The target was a WbqC-like protein from bacteria, and the binder was a small three-helix protein ending in a short tail. The site they shared posed a mixed chemical problem. Part of it was aromatic and greasy, with Tyr9, Tyr13, Tyr16, Trp39 and Trp206. Part was charged: Lys37, Arg42 and Arg44 were basic, while Asp51 and Glu229 were acidic. Near Gly169 and Gly170 there was little side chain to grip, so backbone groups mattered too. A binder had to satisfy all three kinds of surface at once. Nothing here was measured: the structures were modelled, and the effect of each sequence change was inferred from how a structure prediction model judged the interface.

Target sequence: MKLGIMQPYFLPYIGYFQLLNAVDKYVIYDNIQYTKKGWINRNRILQNGKDLMITIPLEKDSDYLDVKERYLSVGFDKKKLLNQIRESYRKAPYFEQVMPLIERIVNFDDNNLFHYIDNSVREICRYLEINTEIIISSSLGIDHSLKGQDKVIAICKELKATDYYNAIGGQELYSPEEFKKENINLHFISSSPIEYKQFTNEFVPWLSILDVMMFNSLEDIHRILDNYELI

Starting binder sequence: QTAKERYRKQKKEAVKVAREQLKRDREEDGEESSSSDEDVEFSDDKQKKLSKIYGGLTNREILLIVRMMFGNIEV

A model of the two together, with the target as the first chain:
């Protein structure tokens, strides 16, 4: 059984879904501390040939709370966000197919930050035809005080994983030897370079999955999802 | 070693994107107190490993880049 584990990110870069698609089960960390100015509640879309940050505003609270303990701001203007996305992508080739999905995601009626992001990930997986089982970290019968590699190994053992997959960005944090001692094969996904036609000939890289869906057919996205090497 | 070459190129691009984003983040906060930088502290073991790979970057830059490349990293 192949396993991946990651923080919850709103409308993440396609590499997130490459990892999701590569595994049989995927654990989402609801019980991880929220990080300000990261990728949990914000991401980048295309506007006027440049990147534009979109942000899900949060109710003011302690920066030490877990994602599952944080809530959306009462003042979150969902209509304004949707209008911003429409202005950015109205002329995109797959706008009519993608925009209903984005409306469901943005209008999701739950103010809990983790639930809001979890729904968005599941909605996008359904659109992309990714059938991976998504498991919420806090539901696992492990010692949740464990951190880093020890926590990953404990989750792998609880779920009887034989193979653990991590994106290449974390390569130096995990010891293949320590995983092997527990009969777990460690793999790293290295995404191949991704380019596609946006509005102009100047490609803006590292944008949200939203940009990928707006400019690519589902068939082309399936090819992009497989366009990586294992290390 | 094609995959290794791709990783190096992607890492350089990710660093550039992250630095540009952090610059904008600081500009958005620039009308407020400059003491708003969050301390990002890794355990000593993580700090040693990350400094080896990402020398010359702040911990905030490292966190942003590693998570953009979807490394599973806890603060």
């Amino acid at each position: 059984m192949k396993l991946g584990i990651m923080q919850p990110y709103f409308l993440p870069y396609i590499g997130y879904f490459q990892l999701l698609n590569a595994v049989d089960k995927y654990v989402i960390y609801d019980n991880i501390q929220y990080t300000k100015k990261g990728w949990i509640n914000r991401n980048r879309i295309l506007q006027n040939g440049k990147d534009l940050m979109i942000t899900i505003p949060l109710e003011k609270d302690s920066d030490y709370l877990d994602v599952k303990e944080r809530y959306l701001s009462v003042g979150f203007d969902k209509k304004k966000l949707l209008n911003q996305i429409r202005e950015s992508y109205r002329k995109a080739p797959y706008f009519e197919q993608v925009m209903p999905l984005i409306e469901r995601i943005v209008n999701f009626d739950d103010n809990n930050l983790f639930h809001y992001i979890d729904n968005s990930v599941r909605e996008i997986c359904r659109y992309l035809e990714i059938n991976t089982e998504i498991i919420i970290s806090s539901s696992l019968g492990i010692d949740h005080s464990l951190k880093g590699q020890d926590k990953v190994i404990a989750i792998c053992k609880e779920l009887k994983a034989t193979d653990y997959y991590n994106a290449i960005g974390g390569q130096e944090l995990y010891s293949p030897e320590e995983f092997k001692k527990e009969n777990i094969n460690l793999h790293f996904i290295s995404s191949s370079p991704i380019e596609y036609k946006q509005f102009t000939n100047e490609f803006v890289p590292w944008l949200s999955i939203l940009d990928v869906m707006m400019f690519n057919s589902l068939e082309d996205i399936h090819r992009i999802l497989d366009n990586y090497e294992l290390i | 070693q094609t995959a290794k070459e791709r990783y190096r190129k992607q890492k350089k691009e990710a660093v550039k994107v992250a630095r540009e984003q952090l610059k904008r983040d600081r500009e958005e906060d620039g009308e407020e107190s400059s003491s708003s930088d969050e301390d990002v502290e890794f355990s000593d073991d993580k700090q040693k490993k990350l400094s080896k790979i990402y020398g010359g970057l702040t911990n905030r830059e490292i966190l942003l880049i590693v998570r953009m490349m979807f490394g599973n990293i806890e603060v």

Helix 1 of the binder ran along the charged patch and Trp206, helix 2 lay near Glu172 and Leu173, and helix 3 faced Trp39 and Tyr9. The tail, from residue 70 onward, threaded between Met6, Tyr16 and the glycine-rich loop. Each trial altered the best design so far, called the template, and a variant replaced it only if it was predicted to be better.

The first trial combined two tail mutations, glycine 71 to leucine and glutamate 74 to leucine. Gly71 had only grazed the target, near Met6 and Gly169. Glu74 had rested against the target's Ile32, and its side chain had hydrogen-bonded to the backbone of Gly148. The model said that the pair weakened the interface with the target, so the template stayed as it was. Leu71 now packed on Met6 and Ala167, and Leu74 on Tyr29 and Val152, while the backbone of residue 74 bonded to that of Gly148. Elsewhere, the binder's Glu13 lost its hydrogen bond to Trp206. The extra greasy contact evidently did not pay for what was lost, but the two mutations could not be told apart.

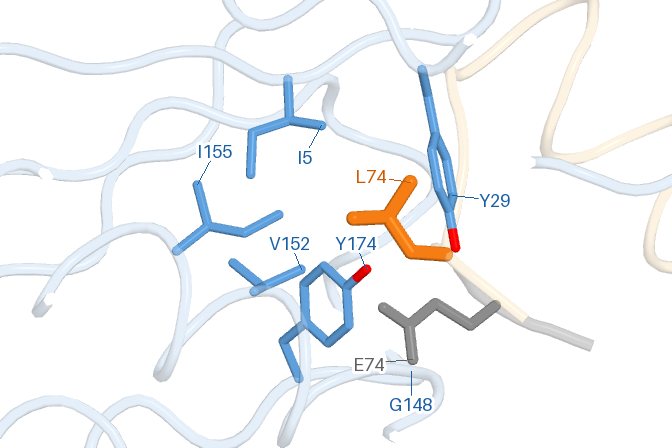
Glutamate 74 to leucine, with the old binder laid onto the new pose: old side chain gray, new one orange, and target residues including Tyr29, Gly148 and Val152 blue. The close-ups each come from a single predicted structure, whose polar contacts are dashed; the description keeps to bonds found in a majority of the models.

The second trial made one mutation on helix 3, methionine 68 to glutamate. Met68 had packed against two target tryptophans, Trp39 and Trp206. The complex between the target and this variant was predicted to bind less tightly than the template, which was kept. Glu68 still touched Trp39, reached Tyr9 and Tyr13, and hydrogen-bonded to the backbone of Tyr13, but it lost Trp206. A likely reason is that a negative charge is costly to bury among aromatic rings.

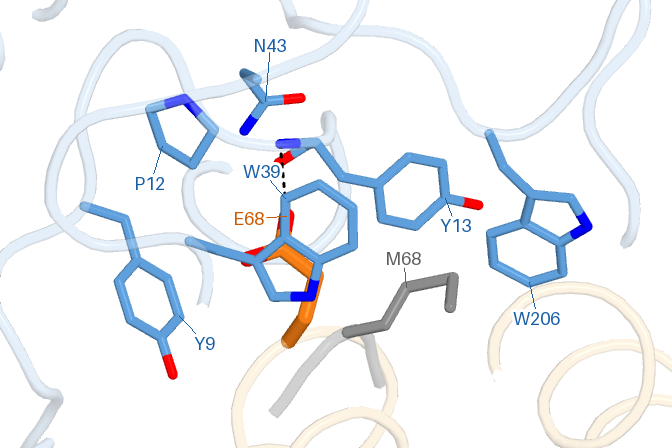
Methionine 68 to glutamate, among the target's Tyr9, Tyr13, Trp39 and Trp206.

The third trial paired valine 17 to glycine, on helix 1, with phenylalanine 70 to tryptophan, at the start of the tail. Val17 had only brushed Arg44 and Trp206. Phe70 had been deeply engaged, packing on Met6, Tyr9, Pro12, Tyr13, Gly15 and Tyr16. With both mutations, the binder appeared, by prediction, to bind the target far less tightly, and the template was unchanged. The model could not place either new residue reliably, so there were no contacts to interpret. Glycine tends to loosen a helix and tryptophan is bulkier than phenylalanine; either could have contributed.

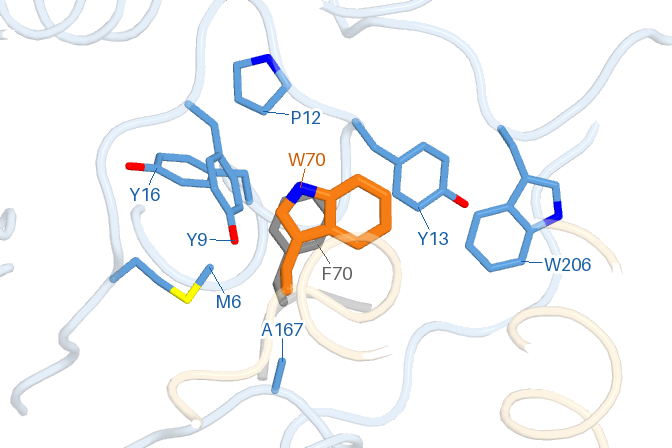
Phenylalanine 70 to tryptophan, near the target's Met6, Tyr9, Tyr13 and Tyr16.

The fourth trial turned to the tail again, with isoleucine 73 to phenylalanine. The side chain of Ile73 had packed on the target's Leu173, while its backbone had hydrogen-bonded to Gln7. The variant was built from the unchanged template, and toward the target it was predicted to be the weaker binder, so it was dropped. Phe73 kept Leu173 but lost the backbone bond to Gln7. The neighboring Asn72 lost its own bond to Gln7, and Glu74 came away from Ile32. The larger ring probably pushed the tail out of its earlier path.

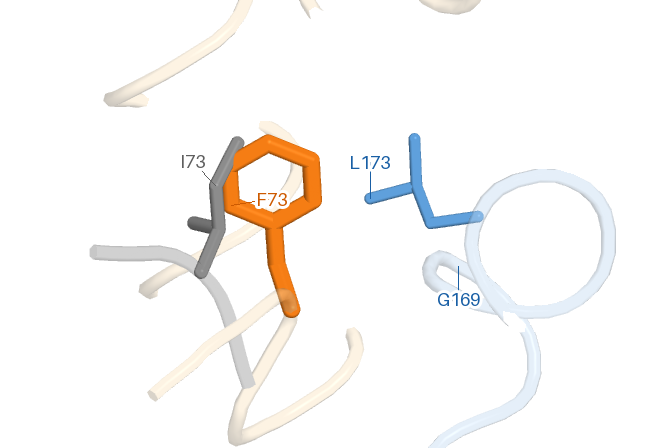
Isoleucine 73 to phenylalanine, with the old binder laid onto the new pose, beside the target's Gly169 and Leu173.

The fifth trial tested valine 66 to tyrosine on helix 3, where the valine had made only light contact with Gly169. The model said that this mutation weakened the interface with the target, and the template stood. Tyr66 did gain a hydrogen bond to the target's Glu172. Meanwhile the binder's Phe70 moved onto Gly169 and gave up Met6 and Tyr9. The added bulk may have unsettled Phe70, at a cost that one new polar contact did not cover.

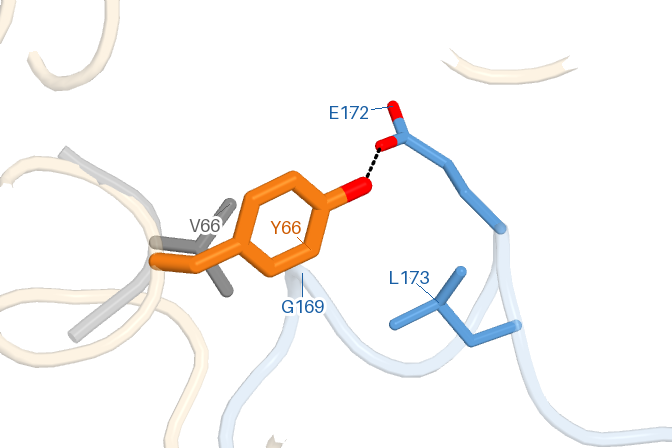
Valine 66 to tyrosine, near the target's Gly169, Glu172 and Leu173.

The sixth trial changed a charge on helix 1, aspartate 25 to glutamine. Asp25 had formed a salt bridge with the target's Arg42 and packed on Lys37. The complex with the glutamine variant was predicted to bind less tightly than the template, which was retained. Gln25 made only a glancing contact with Arg44, and the whole binder shifted. Arg6 lost its packing on Ser192 and Pro193, although Gln10 picked up Pro193. The simplest inference is that a neutral amide could not replace the negative charge facing this basic patch.

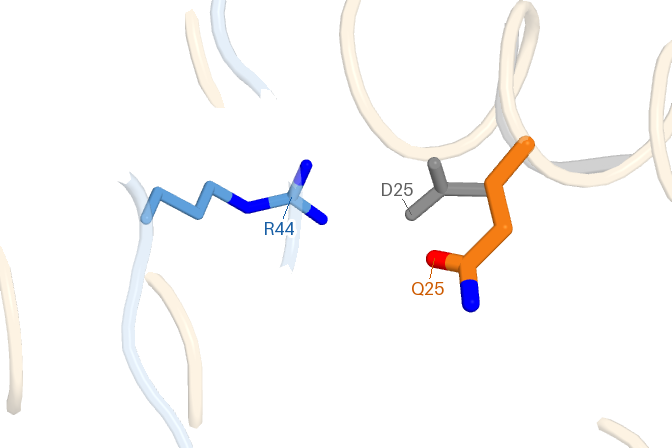
Aspartate 25 to glutamine, with the old binder laid onto the new pose, near the target's Arg44.

The seventh trial changed arginine 67 to glutamine on helix 3. Arg67 had packed on the target's Tyr9 and hydrogen-bonded to Thr35. With glutamine there, the binder appeared, by prediction, to bind the target more tightly, and this variant became the new template. Gln67 kept its packing on Tyr9 and exchanged the bond to Thr35 for one to Gln7. The gain came despite the loss of a salt bridge between the binder's Glu28 and the target's Lys37. Perhaps a neutral amide suited this partly aromatic, partly polar spot better than a full positive charge.

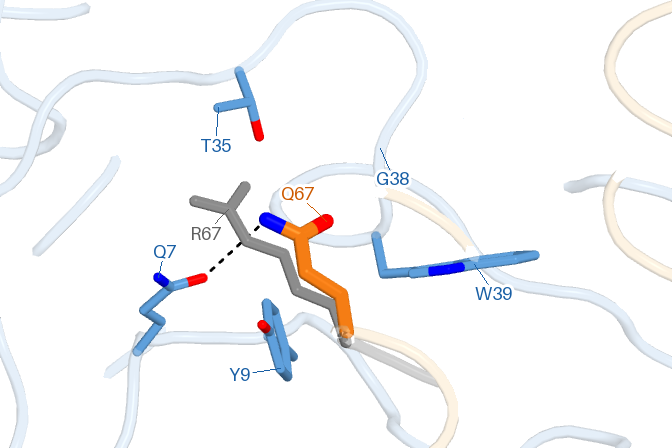
Arginine 67 to glutamine, near the target's Gln7, Tyr9, Thr35 and Trp39.

The eighth trial joined alanine 3 to histidine, near the start of helix 1, with glutamine 67 to tyrosine. Ala3 had packed on the target's Ile231, and Gln67 had made the contacts just described. This variant was built from the new template, and toward the target it was predicted to be much the weaker binder, so it was not carried forward. His3 still packed on Ile231. Tyr67 spread over Gln7, Tyr9, Thr35 and Trp39 but lost the hydrogen bond to Gln7, and the binder's Tyr7 lost its contacts with Glu172. More surface contact clearly did not guarantee a better prediction; the tyrosine's bulk may have been a problem, though the histidine was not ruled out.

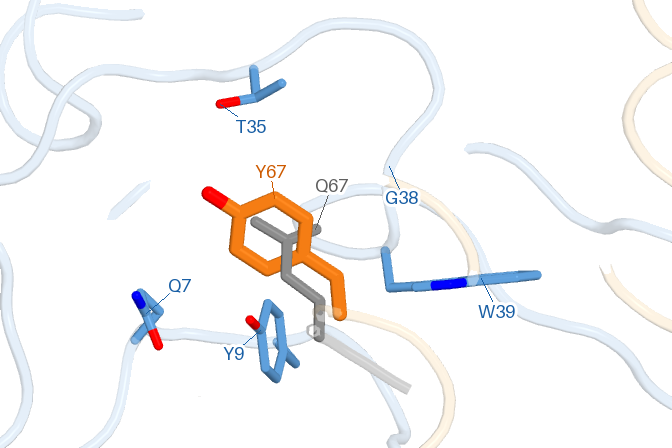
Glutamine 67 to tyrosine, near the target's Gln7, Tyr9, Thr35 and Trp39.

The ninth trial combined tyrosine 7 to phenylalanine, on helix 1, with glycine 71 to valine in the tail. Tyr7 had packed on the target's Ile168 and Glu172 and hydrogen-bonded to Glu172, while Gly71 had only skimmed the glycine-rich loop. The model said that the pair strengthened the interface with the target, and the variant became the template. Phe7 packed on Ile168 and Gly169, and Val71 on Gly169 and Gly170. Arg6 also gained a hydrogen bond to Ser190. Modest nonpolar side chains probably covered this loop well, but the trial did not show which mutation mattered more.

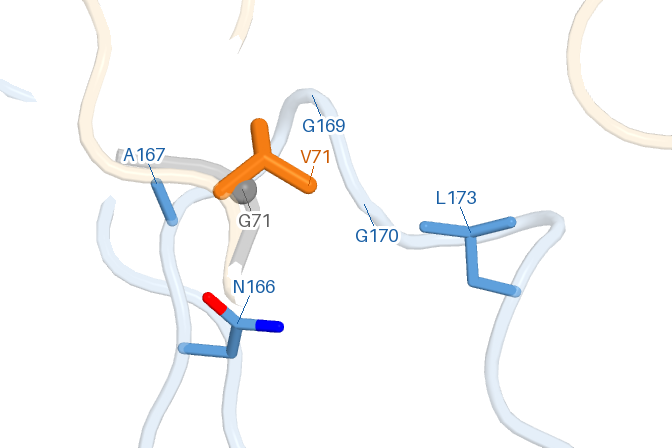
Glycine 71 to valine, against the target's Gly169, Gly170 and Leu173.

The tenth trial made two more tail mutations, phenylalanine 70 to proline and isoleucine 73 to valine. Phe70 still packed on Met6, Tyr9, Pro12, Tyr13, Gly15 and Tyr16, while Ile73 held Gln7 through a backbone hydrogen bond. The complex with the double variant was predicted to bind more tightly than the template, and took its place. Pro70 kept Met6, Tyr9, Gly15 and Tyr16 but gave up Pro12 and Tyr13. Val73 packed on Leu173 and no longer bonded to Gln7. Proline's stiffness may have helped to hold the tail in place, but the credit belongs to the pair.

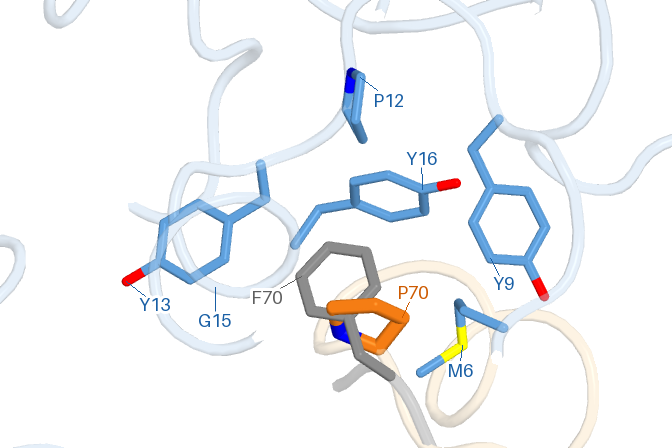
Phenylalanine 70 to proline, near the target's Met6, Tyr9, Tyr13 and Tyr16.

The eleventh trial paired alanine 3 to tyrosine with glutamate 38 to leucine. Ala3 packed on Ile231, and Glu38, in the loop between helices 1 and 2, had no steady contact with the target. With these mutations, the binder appeared, by prediction, to bind the target about as tightly as before, and the template was kept. Tyr3 added Ile168 to its contact with Ile231, while Leu38 still touched nothing steadily. The extra contact at residue 3 seemed to carry little weight.

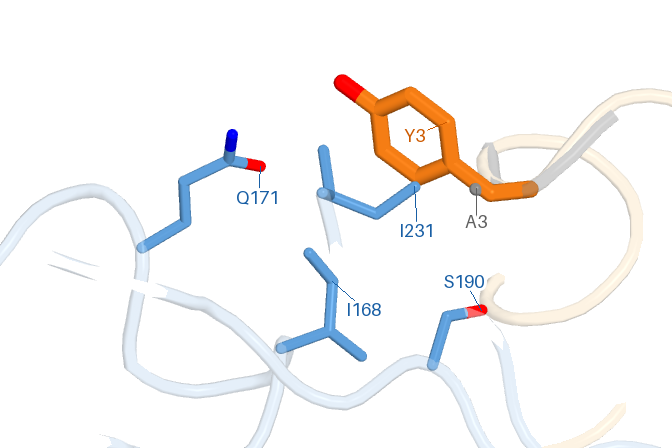
Alanine 3 to tyrosine, near the target's Ile168, Gln171, Ser190 and Ile231.

The twelfth trial changed glutamate 74 to methionine. In the current template Glu74 packed on the target's Tyr29. The variant was built from that template, and toward the target it was predicted to be neither clearly stronger nor weaker, so nothing was carried forward. Met74 only grazed Gln7, and Asn72 lost its packing on Ile5. The likely lesson is that this end of the tail contributed little through its side chain.

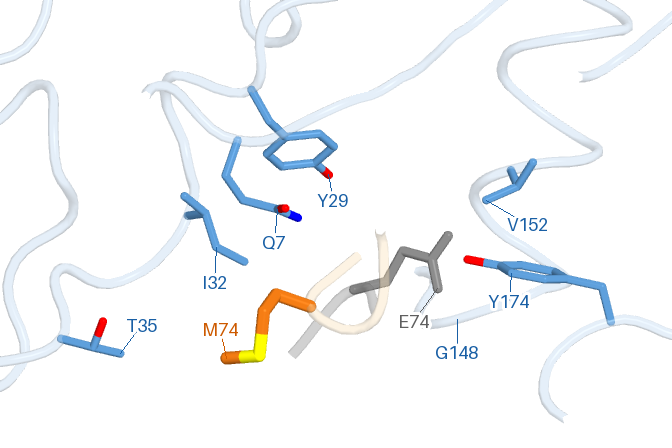
Glutamate 74 to methionine, near the target's Gln7, Tyr29, Ile32 and Gly148.

The thirteenth trial trimmed leucine 64 to valine on helix 3. Leu64 had packed on the target's Trp39 and hydrogen-bonded to it through its own backbone. The model said that the mutation left the interface with the target essentially intact, and the template remained. Val64 kept both contacts. The two side chains are both greasy and close in size, which fits the small effect.

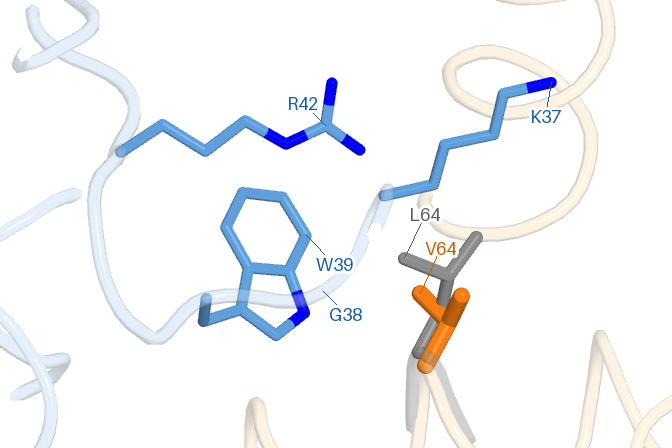
Leucine 64 to valine, near the target's Lys37, Gly38, Trp39 and Arg42.

The fourteenth trial combined glutamine 21 to phenylalanine, on helix 1, with glutamine 67 to tyrosine. Gln21 packed on Trp39. Gln67 now packed on Tyr9 and Trp39, and its side chain hydrogen-bonded to Thr35 and to the backbone of Trp39. The complex with this double variant was predicted to bind far less tightly than the template, which stayed. Phe21 covered Trp39, Arg42, Arg44 and Met53, and Tyr67 kept Thr35 but lost the bond to the Trp39 backbone. Val17 also came off Trp206, and Asp25 off Lys37. Two larger rings may have crowded the interface, though their effects could not be separated.

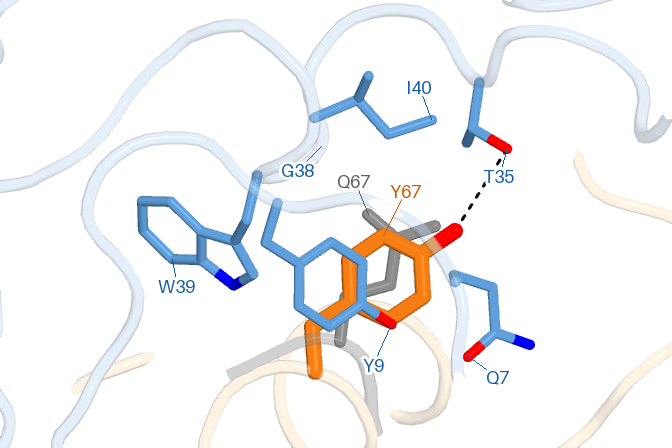
Glutamine 67 to tyrosine, near the target's Gln7, Tyr9, Thr35 and Trp39.

The fifteenth trial returned to helix 3 with methionine 68 to histidine. Met68 packed on Trp206 in this template. With histidine, the binder appeared, by prediction, to bind the target far less tightly, and the mutation was discarded. On paper His68 looked well connected, packing on Tyr13 and Trp206 and hydrogen-bonding to Arg44 and to the backbone of Trp206. But Glu13 lost its bond to Trp206, and Val17 lost both Arg44 and Trp206. As with glutamate here, a polar side chain seemed a poor substitute for a flexible, greasy one.

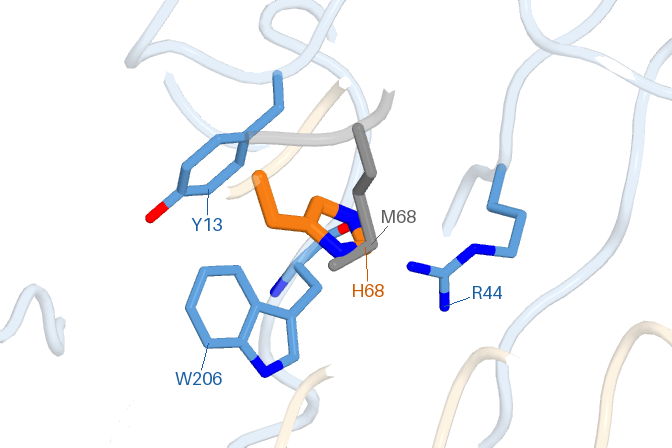
Methionine 68 to histidine, with the old binder laid onto the new pose, near the target's Tyr13, Arg44 and Trp206.

The sixteenth trial changed isoleucine 53 to valine on helix 2, where the isoleucine had packed on the target's Glu172. This variant, built from the template, was predicted to be neither a stronger nor a weaker binder to any clear degree, and the template was kept. Val53 packed on Glu172 as before, and the binder's Asp37 gained a salt bridge with the target's Lys37. Losing a single methyl-sized group probably changed too little to matter.

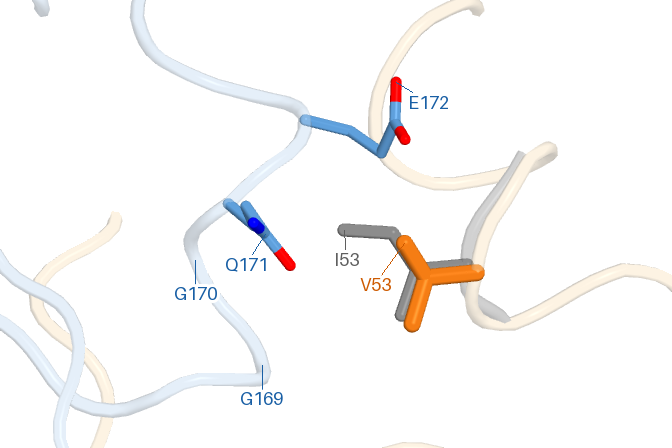
Isoleucine 53 to valine, near the target's Gly169, Gly170, Gln171 and Glu172.

The seventeenth trial tested residue 21 alone, glutamine to tryptophan. Gln21 packed on Trp39. The model said that this mutation greatly weakened the interface with the target, and the template held. Trp21 packed on Arg44 instead of Trp39. Around it, Asp25 lost Lys37, Glu13 lost its hydrogen bond to Trp206, and Val17 lost Arg44. The large ring probably did not fit without disturbing its neighbors.

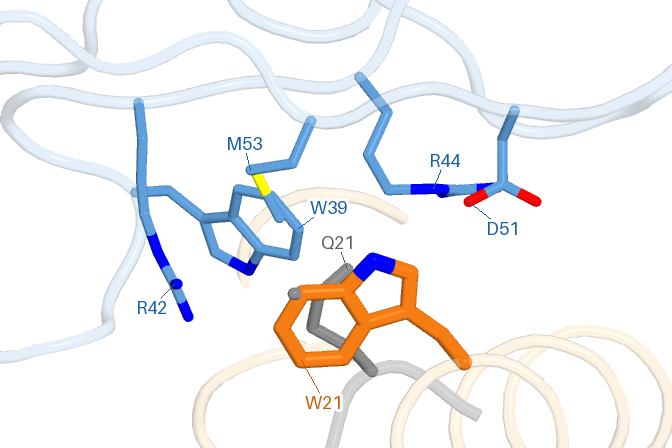
Glutamine 21 to tryptophan, near the target's Trp39, Arg42, Arg44 and Met53.

The eighteenth trial paired glutamine 10 to glutamate, on helix 1, with asparagine 72 to tyrosine in the tail. Gln10 packed on Trp206, and its side chain hydrogen-bonded to the backbone of Ser191. Asn72 was a hub: its side chain bonded to the backbone of Ile5 and to Tyr164, its backbone bonded to Asn166 and Tyr174, and it packed on Ile5 and Met6. The complex with the double variant was predicted to bind far less tightly than the template, which was not replaced. Glu10 kept Trp206 but lost Ser191, and Tyr72 merely grazed Met6, Leu173 and Tyr174. Losing that polar network is a plausible cause, although the change at residue 10 came with it.

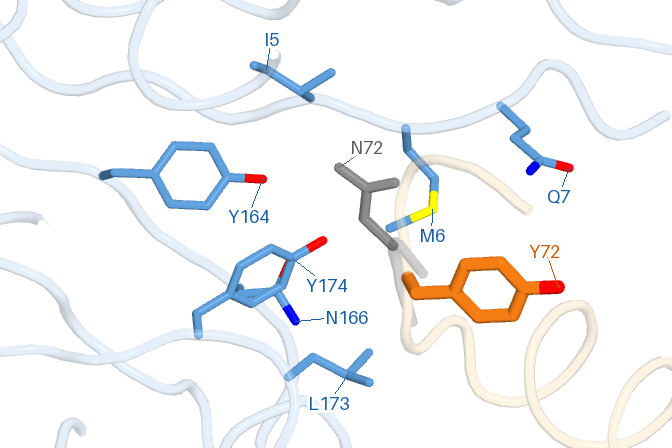
Asparagine 72 to tyrosine, near the target's Ile5, Met6, Tyr164, Asn166 and Tyr174.

That was the last trial, so the best design overall was the template set in the tenth. It differed from the start by glutamine 67, phenylalanine 7, valine 71, proline 70 and valine 73, and was predicted to bind far more tightly than the starting design.

Final binder sequence: QTAKERFRKQKKEAVKVAREQLKRDREEDGEESSSSDEDVEFSDDKQKKLSKIYGGLTNREILLIVQMMPVNVEV

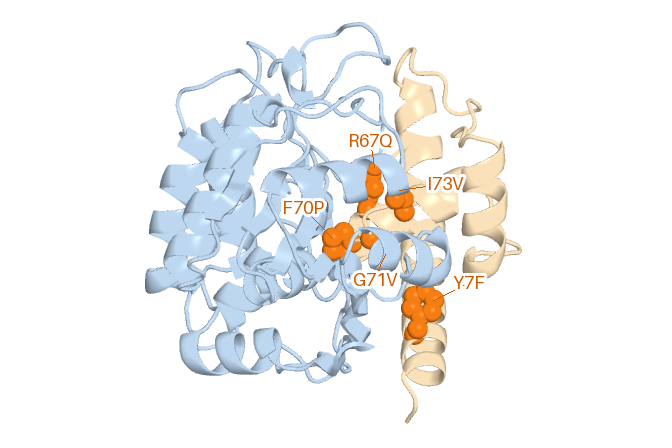
The whole final complex, with the target in pale blue, the binder in pale orange, and the side chains that differ from the start as orange spheres.

Taken together, the predictions favored a binder that matched each part of this target with a modest, well-suited side chain. Against Trp206, residue 68 was best left as methionine, since glutamate and histidine each did worse alone. Beside Tyr9 and Trp39, residue 67 favored glutamine over arginine; tyrosine appeared only in two much weaker pairs, so the case against it is strong but not isolated. Residue 21, near Trp39, should stay glutamine rather than become tryptophan, and phenylalanine is doubtful there. Facing Arg42 and Lys37, residue 25 needed the negative charge of aspartate. Arg6 and Arg24, paired with Glu229 and Asp51, looked equally sensible but were never tested.

In the tail, proline 70 and valine 73 were favored together, as were phenylalanine 7 and valine 71 along the glycine-rich loop. Phenylalanine at residue 73 was unfavorable by itself, as was tyrosine at residue 66. Asparagine 72, with its many hydrogen bonds, and glutamine 10 are best kept, though they were only changed together. Residues 53, 64 and 74 tolerated the single swaps tried in the later templates, and residues 3 and 38 tolerated one joint change, so they offer room for other needs. Above all, the predictions advise against adding bulky rings or stray polar groups merely to gain contacts: several variants touched more of the target and were still predicted to bind it less well.